Student: The target is a bacterial DUF86 domain-containing protein: MLSPEDAVRLRHMLEATEKAMTFSKNRTRADLDTDEQLTLALTRLLEIIGEAAAAVSESVRNQDTGISWRAIIGTRNRLIHGYFDVDKDIIWKIISQDLPHLLAELRRRLA

The starting design is a nanobody of 125 residues: DVQLVESGGGLVQPGGSLRLSCAASGRTFSIYTMGWFRQAPGKEREFVVAIDWDGYTDDAVSLEGRFTISRDNAKNTVYLQINSLRPEDTAVYYCASLSKIYVSDPSNPNSYGYWGQGTLVTVSS

How does it sit on the target?

Tutor: All structures and binding outcomes here are computed, not measured. Numbering is sequential along each chain, not by an antibody scheme.

The binder's CDR3 makes backbone hydrogen bonds to target Ser68, Lys93 and Asp98, and sets Tyr102 among target Ala71, Ile72, Thr75, Ile94, Asp98, Leu99 and Leu102. In CDR2, Asp52 and Asp54 form salt bridges with target Arg70, while CDR1 rests against target Ile90 and Lys93.

Student: The first design has Ser99Gly, where the backbone bonds to target Lys93, and Tyr102His, in that largely nonpolar pocket. Do they make a better binder?

Tutor: No, a far worse one is predicted. No reliable pose emerges, so there are no new contacts to read. Histidine may be too polar for the pocket, or glycine may loosen the loop.

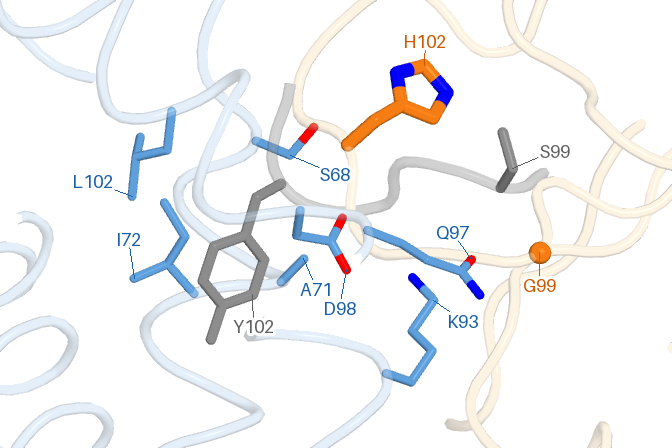
Tyr102His and Ser99Gly are overlaid on the earlier pose near target Ile72 and Lys93, with old side chains gray, new ones orange and target residues blue. These views use one predicted model apiece and draw its polar contacts as dashes; the discussion ignores those that don't recur across predictions.

Student: Trp53Tyr changes a ring lying against target Gly74 and Arg78, and Tyr102Arg changes the pocket residue. Is it correct that this design outperforms the start?

Tutor: No, it is predicted to underperform badly, and its placement is uncertain. Burying a charge among nonpolar side chains is probably costly, though Trp53Tyr could contribute.

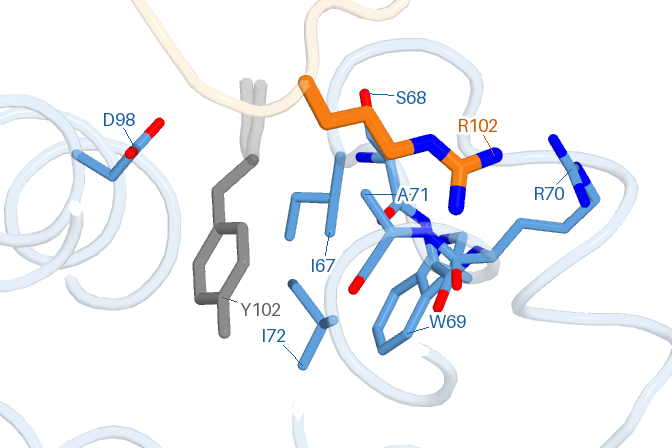
Tyr102Arg is overlaid on the earlier pose near target Ser68, Ile72 and Asp98.

Student: In CDR1, Arg27 has no steady contact and Tyr32 leans on target Lys93. Do Arg27Tyr and Tyr32Leu render the binder less effective?

Tutor: No, it is modelled as about equally effective, so the start remains the incumbent, our best so far. Tyr27 finds no lasting partner and Leu32 only grazes Lys93, which binder Ile101 now contacts, perhaps compensating.

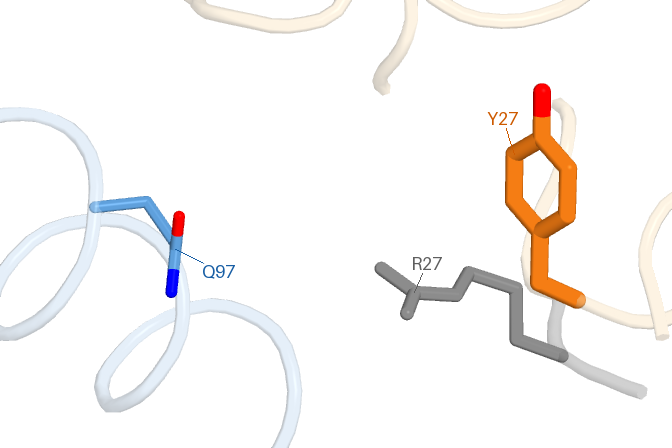
Arg27Tyr is shown with target Gln97.

Student: Binder Lys100 touches target His101, and binder Val103 touches target His101 and Leu102. Do Lys100Leu and Val103Ile compromise recognition?

Tutor: No, predicted recognition improves, and this becomes the incumbent. Both keep those contacts, while Leu100 adds target Gln97 and Asp98, and Ile103 reaches target Glu105. Broader packing along this helix is the likely reason, though neither substitution can be credited alone.

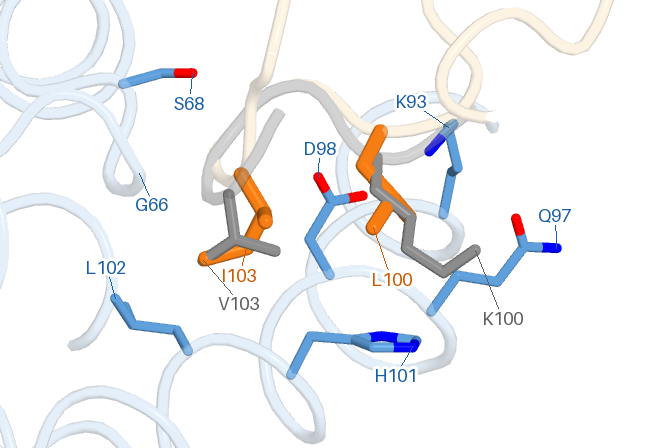
Lys100Leu and Val103Ile are shown with target Gln97, Asp98, His101 and Leu102.

Student: Do Tyr32Asn and Tyr56Phe, replacing rings that rest on target Lys93 and Arg70 respectively, make this a better binder?

Tutor: No, the prediction is about the same. Phe56 still lies against Arg70, suggesting that the hydroxyl is dispensable. Asn32 hardly reaches Lys93 and binder Ser104 loses a backbone bond to target Ser68. Possibly offsetting that, binder Arg27 gains a salt bridge to target Asp89, and binder Thr28 meets Lys93.

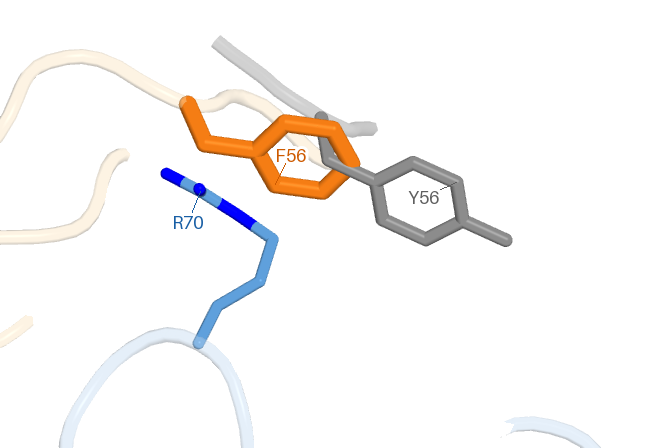
Tyr56Phe is shown with target Arg70.

Student: In the incumbent, Tyr102 hydrogen-bonds to target Thr75, and Tyr56 still covers target Arg70. Is it correct that Tyr56Gln with Tyr102Phe outperforms it?

Tutor: No, it is expected to underperform. Gln56 still touches Arg70, and Phe102 stays in the pocket without the Thr75 bond or contact with target Leu102. Binder Tyr32 leaves target Lys93, while binder Asp105 meets target Thr65. Losing the ring at 56 may matter, but this pair cannot separate that from losing the hydroxyl at 102.

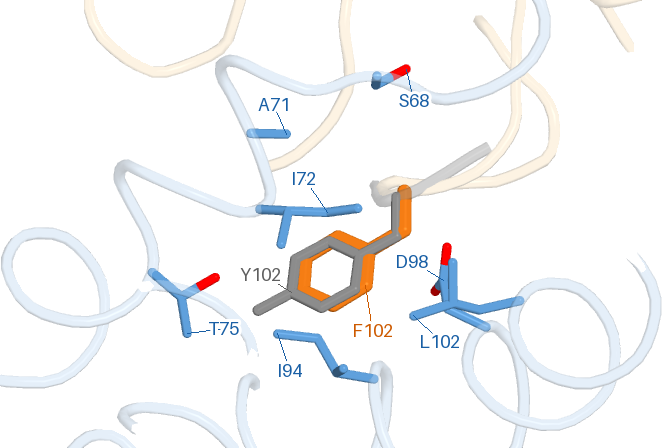
Tyr102Phe is shown with target Ile72, Thr75 and Ile94.

Student: Binder Ile31 sits against target Ile90, and the Ser99 backbone bonds to target Lys93. Do Ile31Gly and Ser99Gly render the binder less effective?

Tutor: Yes, far less effective in the prediction. Each glycine merely brushes its former partner. Removing side chains plausibly costs both nonpolar packing and loop rigidity.

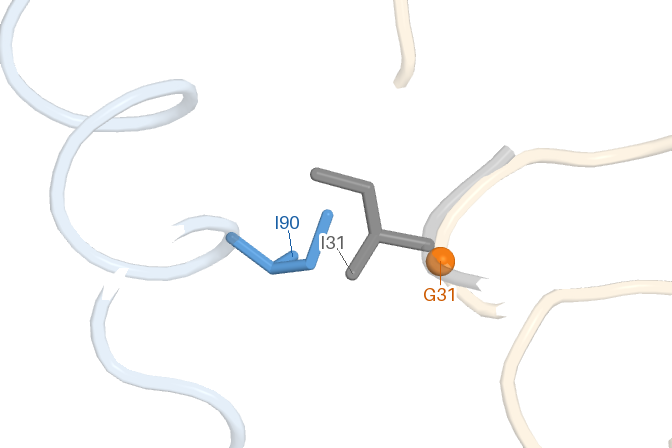
Ile31Gly is shown near target Ile90, with the old binder overlaid on the new pose.

Student: Leu100Ile alters the contact with target Gln97, Asp98 and His101, and Tyr102Lys replaces the pocket ring. Is recognition compromised?

Tutor: Yes, predicted recognition suffers severely, leaving no trustworthy pose. Lysine, like arginine, probably suits the nonpolar pocket poorly. Isoleucine's share is unknown.

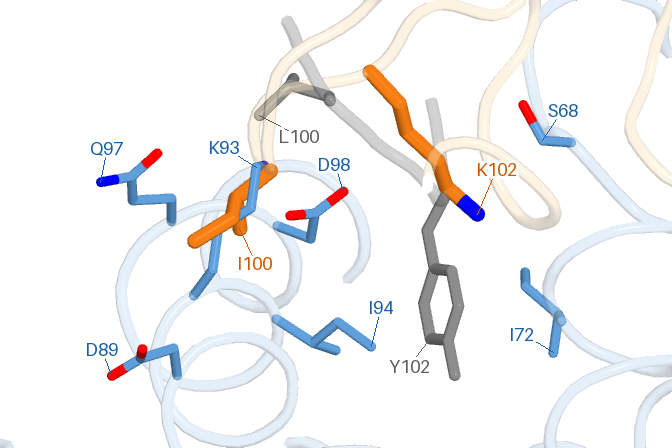
Tyr102Lys and Leu100Ile are overlaid on the earlier pose near target Ile72, Ile94 and Asp98.

Student: Binder Ser30 skims target Arg78, Tyr56 covers target Arg70, and Leu100 lies across target Gln97, Asp98 and His101. Do Ser30Tyr, Tyr56Ser and Leu100His make a better binder?

Tutor: No, a worse one, as modelled. Tyr30 hydrogen-bonds to target Asp89, and His100 bonds to the Gln97 backbone while still touching His101. But Ser56 scarcely reaches Arg70, and binder Tyr102 loses its bond to target Thr75. The new polar contacts apparently fail to repay what is lost.

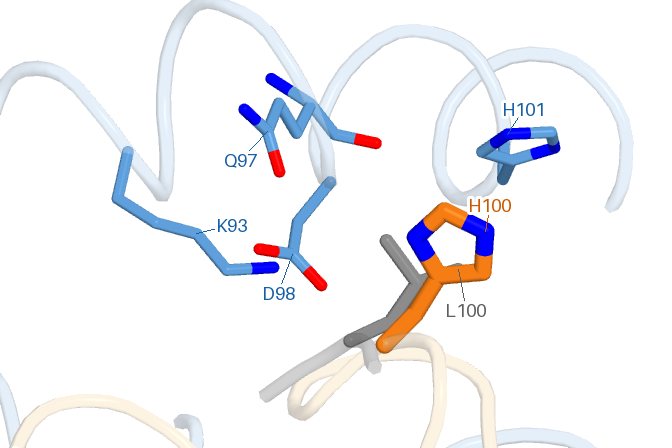
Leu100His is shown with target Gln97, Asp98 and His101.

Student: Take Tyr56Phe, beside target Arg70, with Tyr102Arg in the pocket. Is it fair to say this outperforms the incumbent?

Tutor: No, it is predicted to fall far short, with no dependable placement. Since Phe56 is tolerated in an earlier design, Arg102 is the likelier cause.

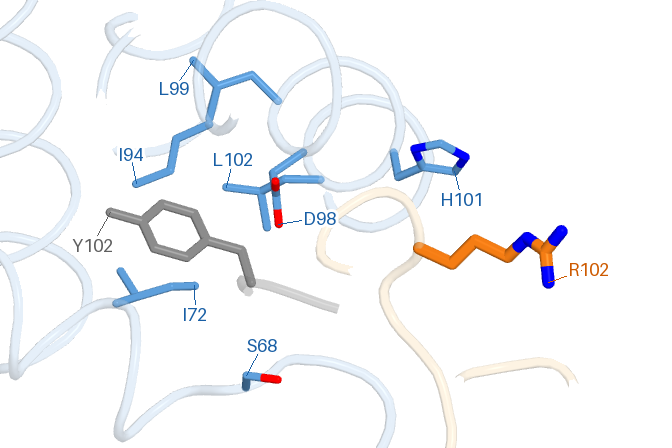
Tyr102Arg is overlaid on the earlier pose near target Ile72, Ile94 and Leu99.

Student: Binder Thr28 only grazes target Asp87, while Tyr32 rests on target Lys93. Do Thr28Leu and Tyr32Trp leave the binder less effective?

Tutor: Yes, computed binding is weaker. Leu28 reaches Lys93, but Trp32 holds no steady contact. The larger ring may not fit where tyrosine does.

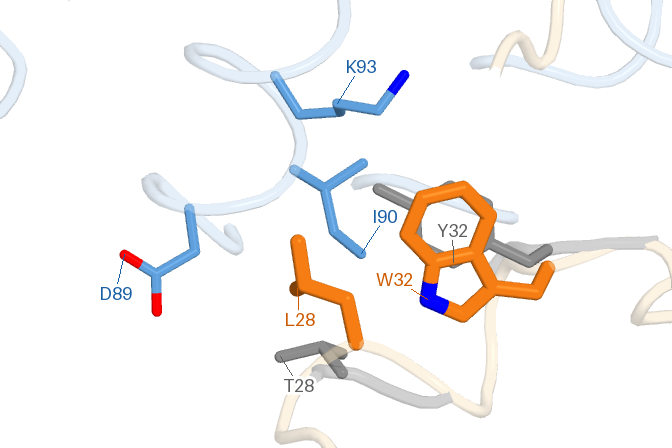
Thr28Leu and Tyr32Trp are shown near target Asp89, Ile90 and Lys93, with the old binder overlaid on the new pose.

Student: Asp54Tyr replaces a salt-bridge partner of target Arg70, and Leu100Trp replaces the leucine on target Gln97, Asp98 and His101. Do they compromise recognition?

Tutor: Yes, heavily, according to the prediction, and the pose is unresolved. The lost charge pair, the bulk of tryptophan, or both could be responsible.

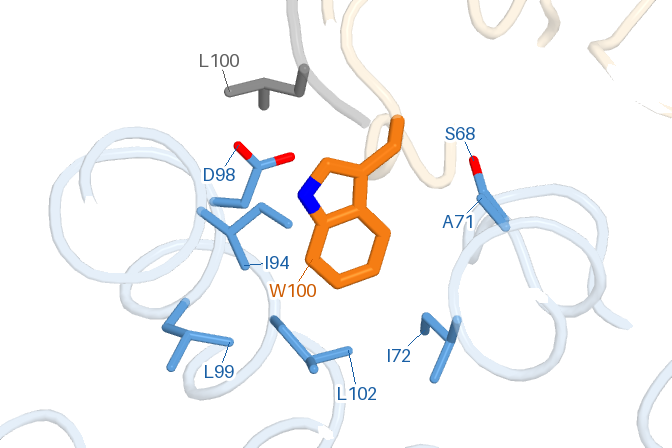
Leu100Trp is overlaid on the earlier pose near target Ile94, Asp98 and Leu102.

Student: Do Arg27Asn, at a position without a steady partner, and Tyr56His, against target Arg70, make a better binder?

Tutor: No, predicted binding is essentially unchanged. Asn27 stays unengaged and His56 keeps the Arg70 contact. Flat rings can stack against arginine, which may explain why tyrosine, phenylalanine and histidine all serve.

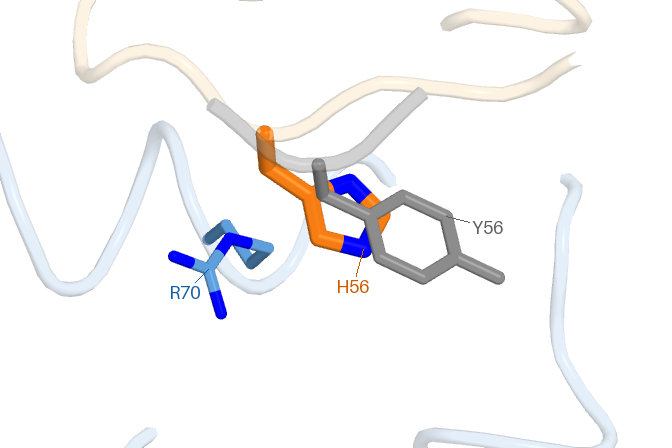
Tyr56His is shown with target Arg70.

Student: Asp54Glu and Tyr56Thr change two partners of target Arg70, and Tyr102Ser changes the pocket residue. Is it correct that this design outperforms the incumbent?

Tutor: No, it is computed to underperform greatly, without a credible pose. Serine would presumably leave the pocket mostly empty, although the CDR2 substitutions may also hurt.

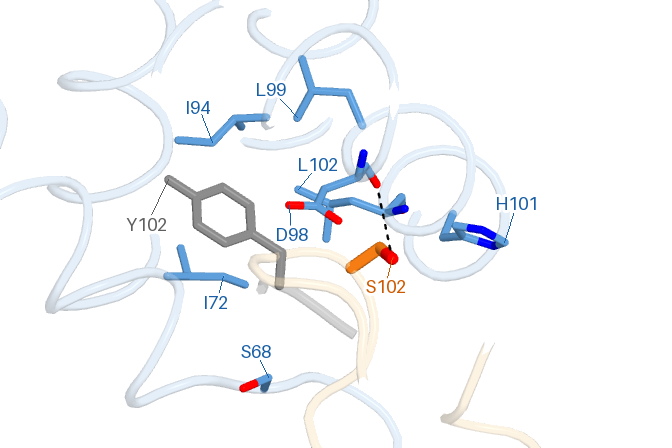
Tyr102Ser is shown with target Ile72, Ile94 and Leu99.

Student: Binder Ser104 hydrogen-bonds to target Gly66 and Ser68, beside the pocket holding Tyr102. Do Tyr102His and Ser104His render the binder less effective?

Tutor: Yes, much less effective by prediction, and it cannot be placed reliably. Both designs with His102 fare poorly, suggesting that a small polar ring is inadequate there.

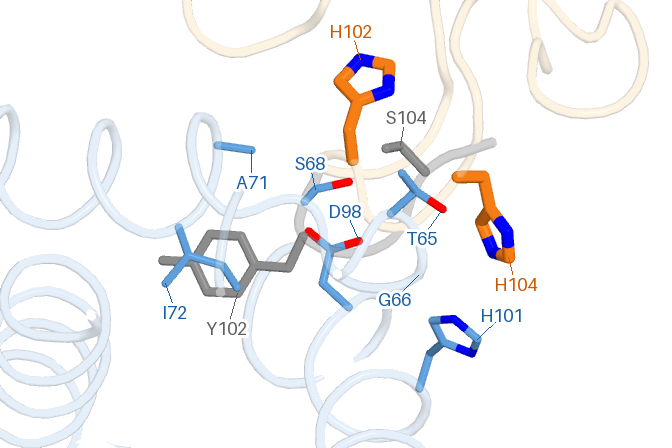
Tyr102His and Ser104His are shown with target Gly66, Ser68 and Ile72.

Student: Tyr102Phe and Ser104Asn change those same pocket and loop contacts, and Ser107Glu changes a residue with no steady partner. Do they compromise recognition?

Tutor: No, modelled recognition improves, and all three join Leu100 and Ile103 in the incumbent. Phe102 fills the pocket and keeps its backbone bonds. Asn104 retains backbone bonds to Gly66 and Ser68 and adds a hydrogen bond to the backbone of target Thr65. Glu107 makes no lasting contact, and binder Ile103 loses touch with target Leu102. The added bond may help, but no substitution is isolated, and Phe102 also appears in a worse design.

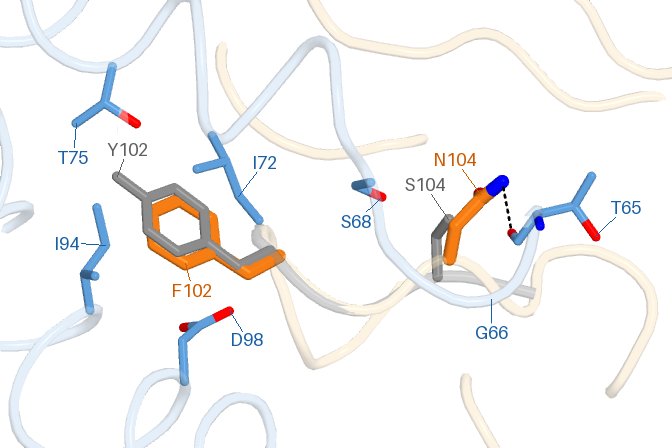
Tyr102Phe and Ser104Asn are shown with target Thr65, Gly66, Ser68 and Thr75.

Student: Binder Trp53 now lies against target Ala71, Gly74 and Arg78, and the Ser99 backbone bonds to target Lys93. Do Trp53Arg and Ser99Lys make a better binder?

Tutor: Yes, they are predicted to, and both enter the incumbent. Lys99 keeps the backbone bond. Arg53 touches Ala71 and Arg78, bringing two positive charges close, which is normally unfavorable. These contacts do not explain the gain.

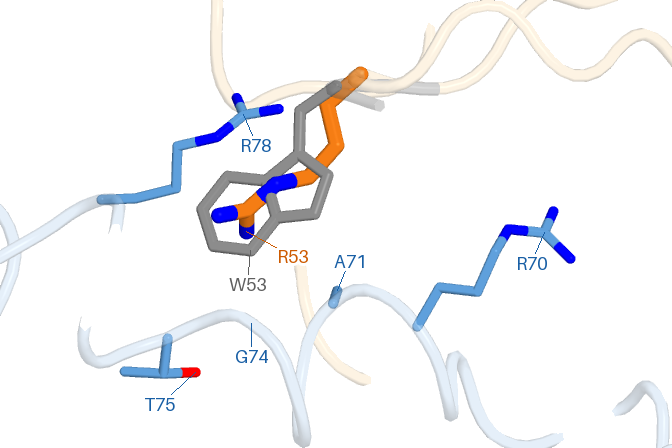
Trp53Arg is shown with target Ala71, Gly74 and Arg78.

Student: Phe102Thr replaces the pocket ring, and Asn104Ile replaces the partner of target Thr65, Gly66 and Ser68. Is it correct that this design outperforms the incumbent?

Tutor: No, it is expected to underperform by a wide margin, with no settled pose. Threonine is probably too small for the pocket, and isoleucine's side chain cannot reproduce asparagine's hydrogen bond.

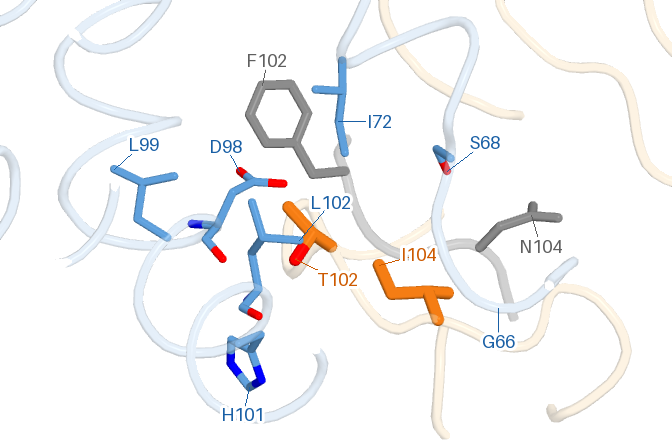
Phe102Thr and Asn104Ile are overlaid on the earlier pose near target Gly66, Ser68 and Ile72.

Student: Which design is best overall?

Tutor: The one carrying Trp53Arg, Ser99Lys, Lys100Leu, Tyr102Phe, Val103Ile, Ser104Asn and Ser107Glu. It is predicted to bind far better than the start, with a confidently modelled interface. Its sequence is: DVQLVESGGGLVQPGGSLRLSCAASGRTFSIYTMGWFRQAPGKEREFVVAIDRDGYTDDAVSLEGRFTISRDNAKNTVYLQINSLRPEDTAVYYCASLKLIFINDPENPNSYGYWGQGTLVTVSS

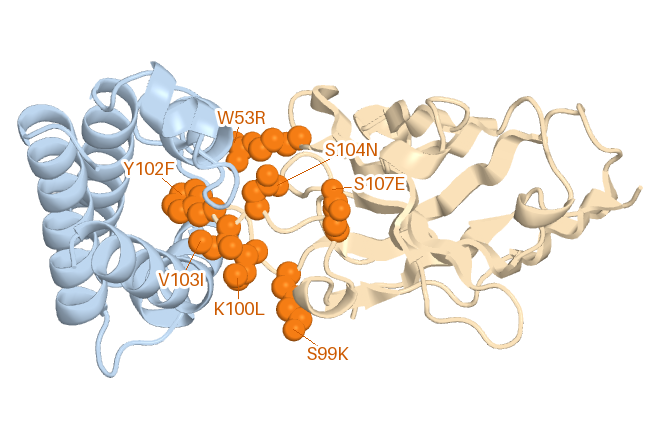
The final complex has the target in pale blue and the binder in pale orange, with side chains that differ from the start as orange spheres.

Student: What does this target want from a binder?

Tutor: The predictions favor a CDR3 held by backbone hydrogen bonds to target Ser68, Lys93 and Asp98, with phenylalanine or tyrosine at binder position 102 filling the nonpolar pocket. Around that anchor, they favor Leu100 and Ile103 against the helix bearing target His101, and Asn104 bonding to the target loop at Thr65.

In CDR2, they favor a ring at 56 against target Arg70 and keeping the acids at 52 and 54, which end up paired with target Arg70 and Arg78 respectively. Binder Arg53 and Lys99 are favored as a pair, for unclear reasons. In CDR1, Ile31 covers target Ile90, while position 27 tolerates change.

They disfavor charged, small or strongly polar side chains at 102 most consistently. Designs with glycines at 31 and 99, tryptophan at 32 or 100, or no ring at 56 also fare worse, though those substitutions always come in combination, so individual blame remains an inference.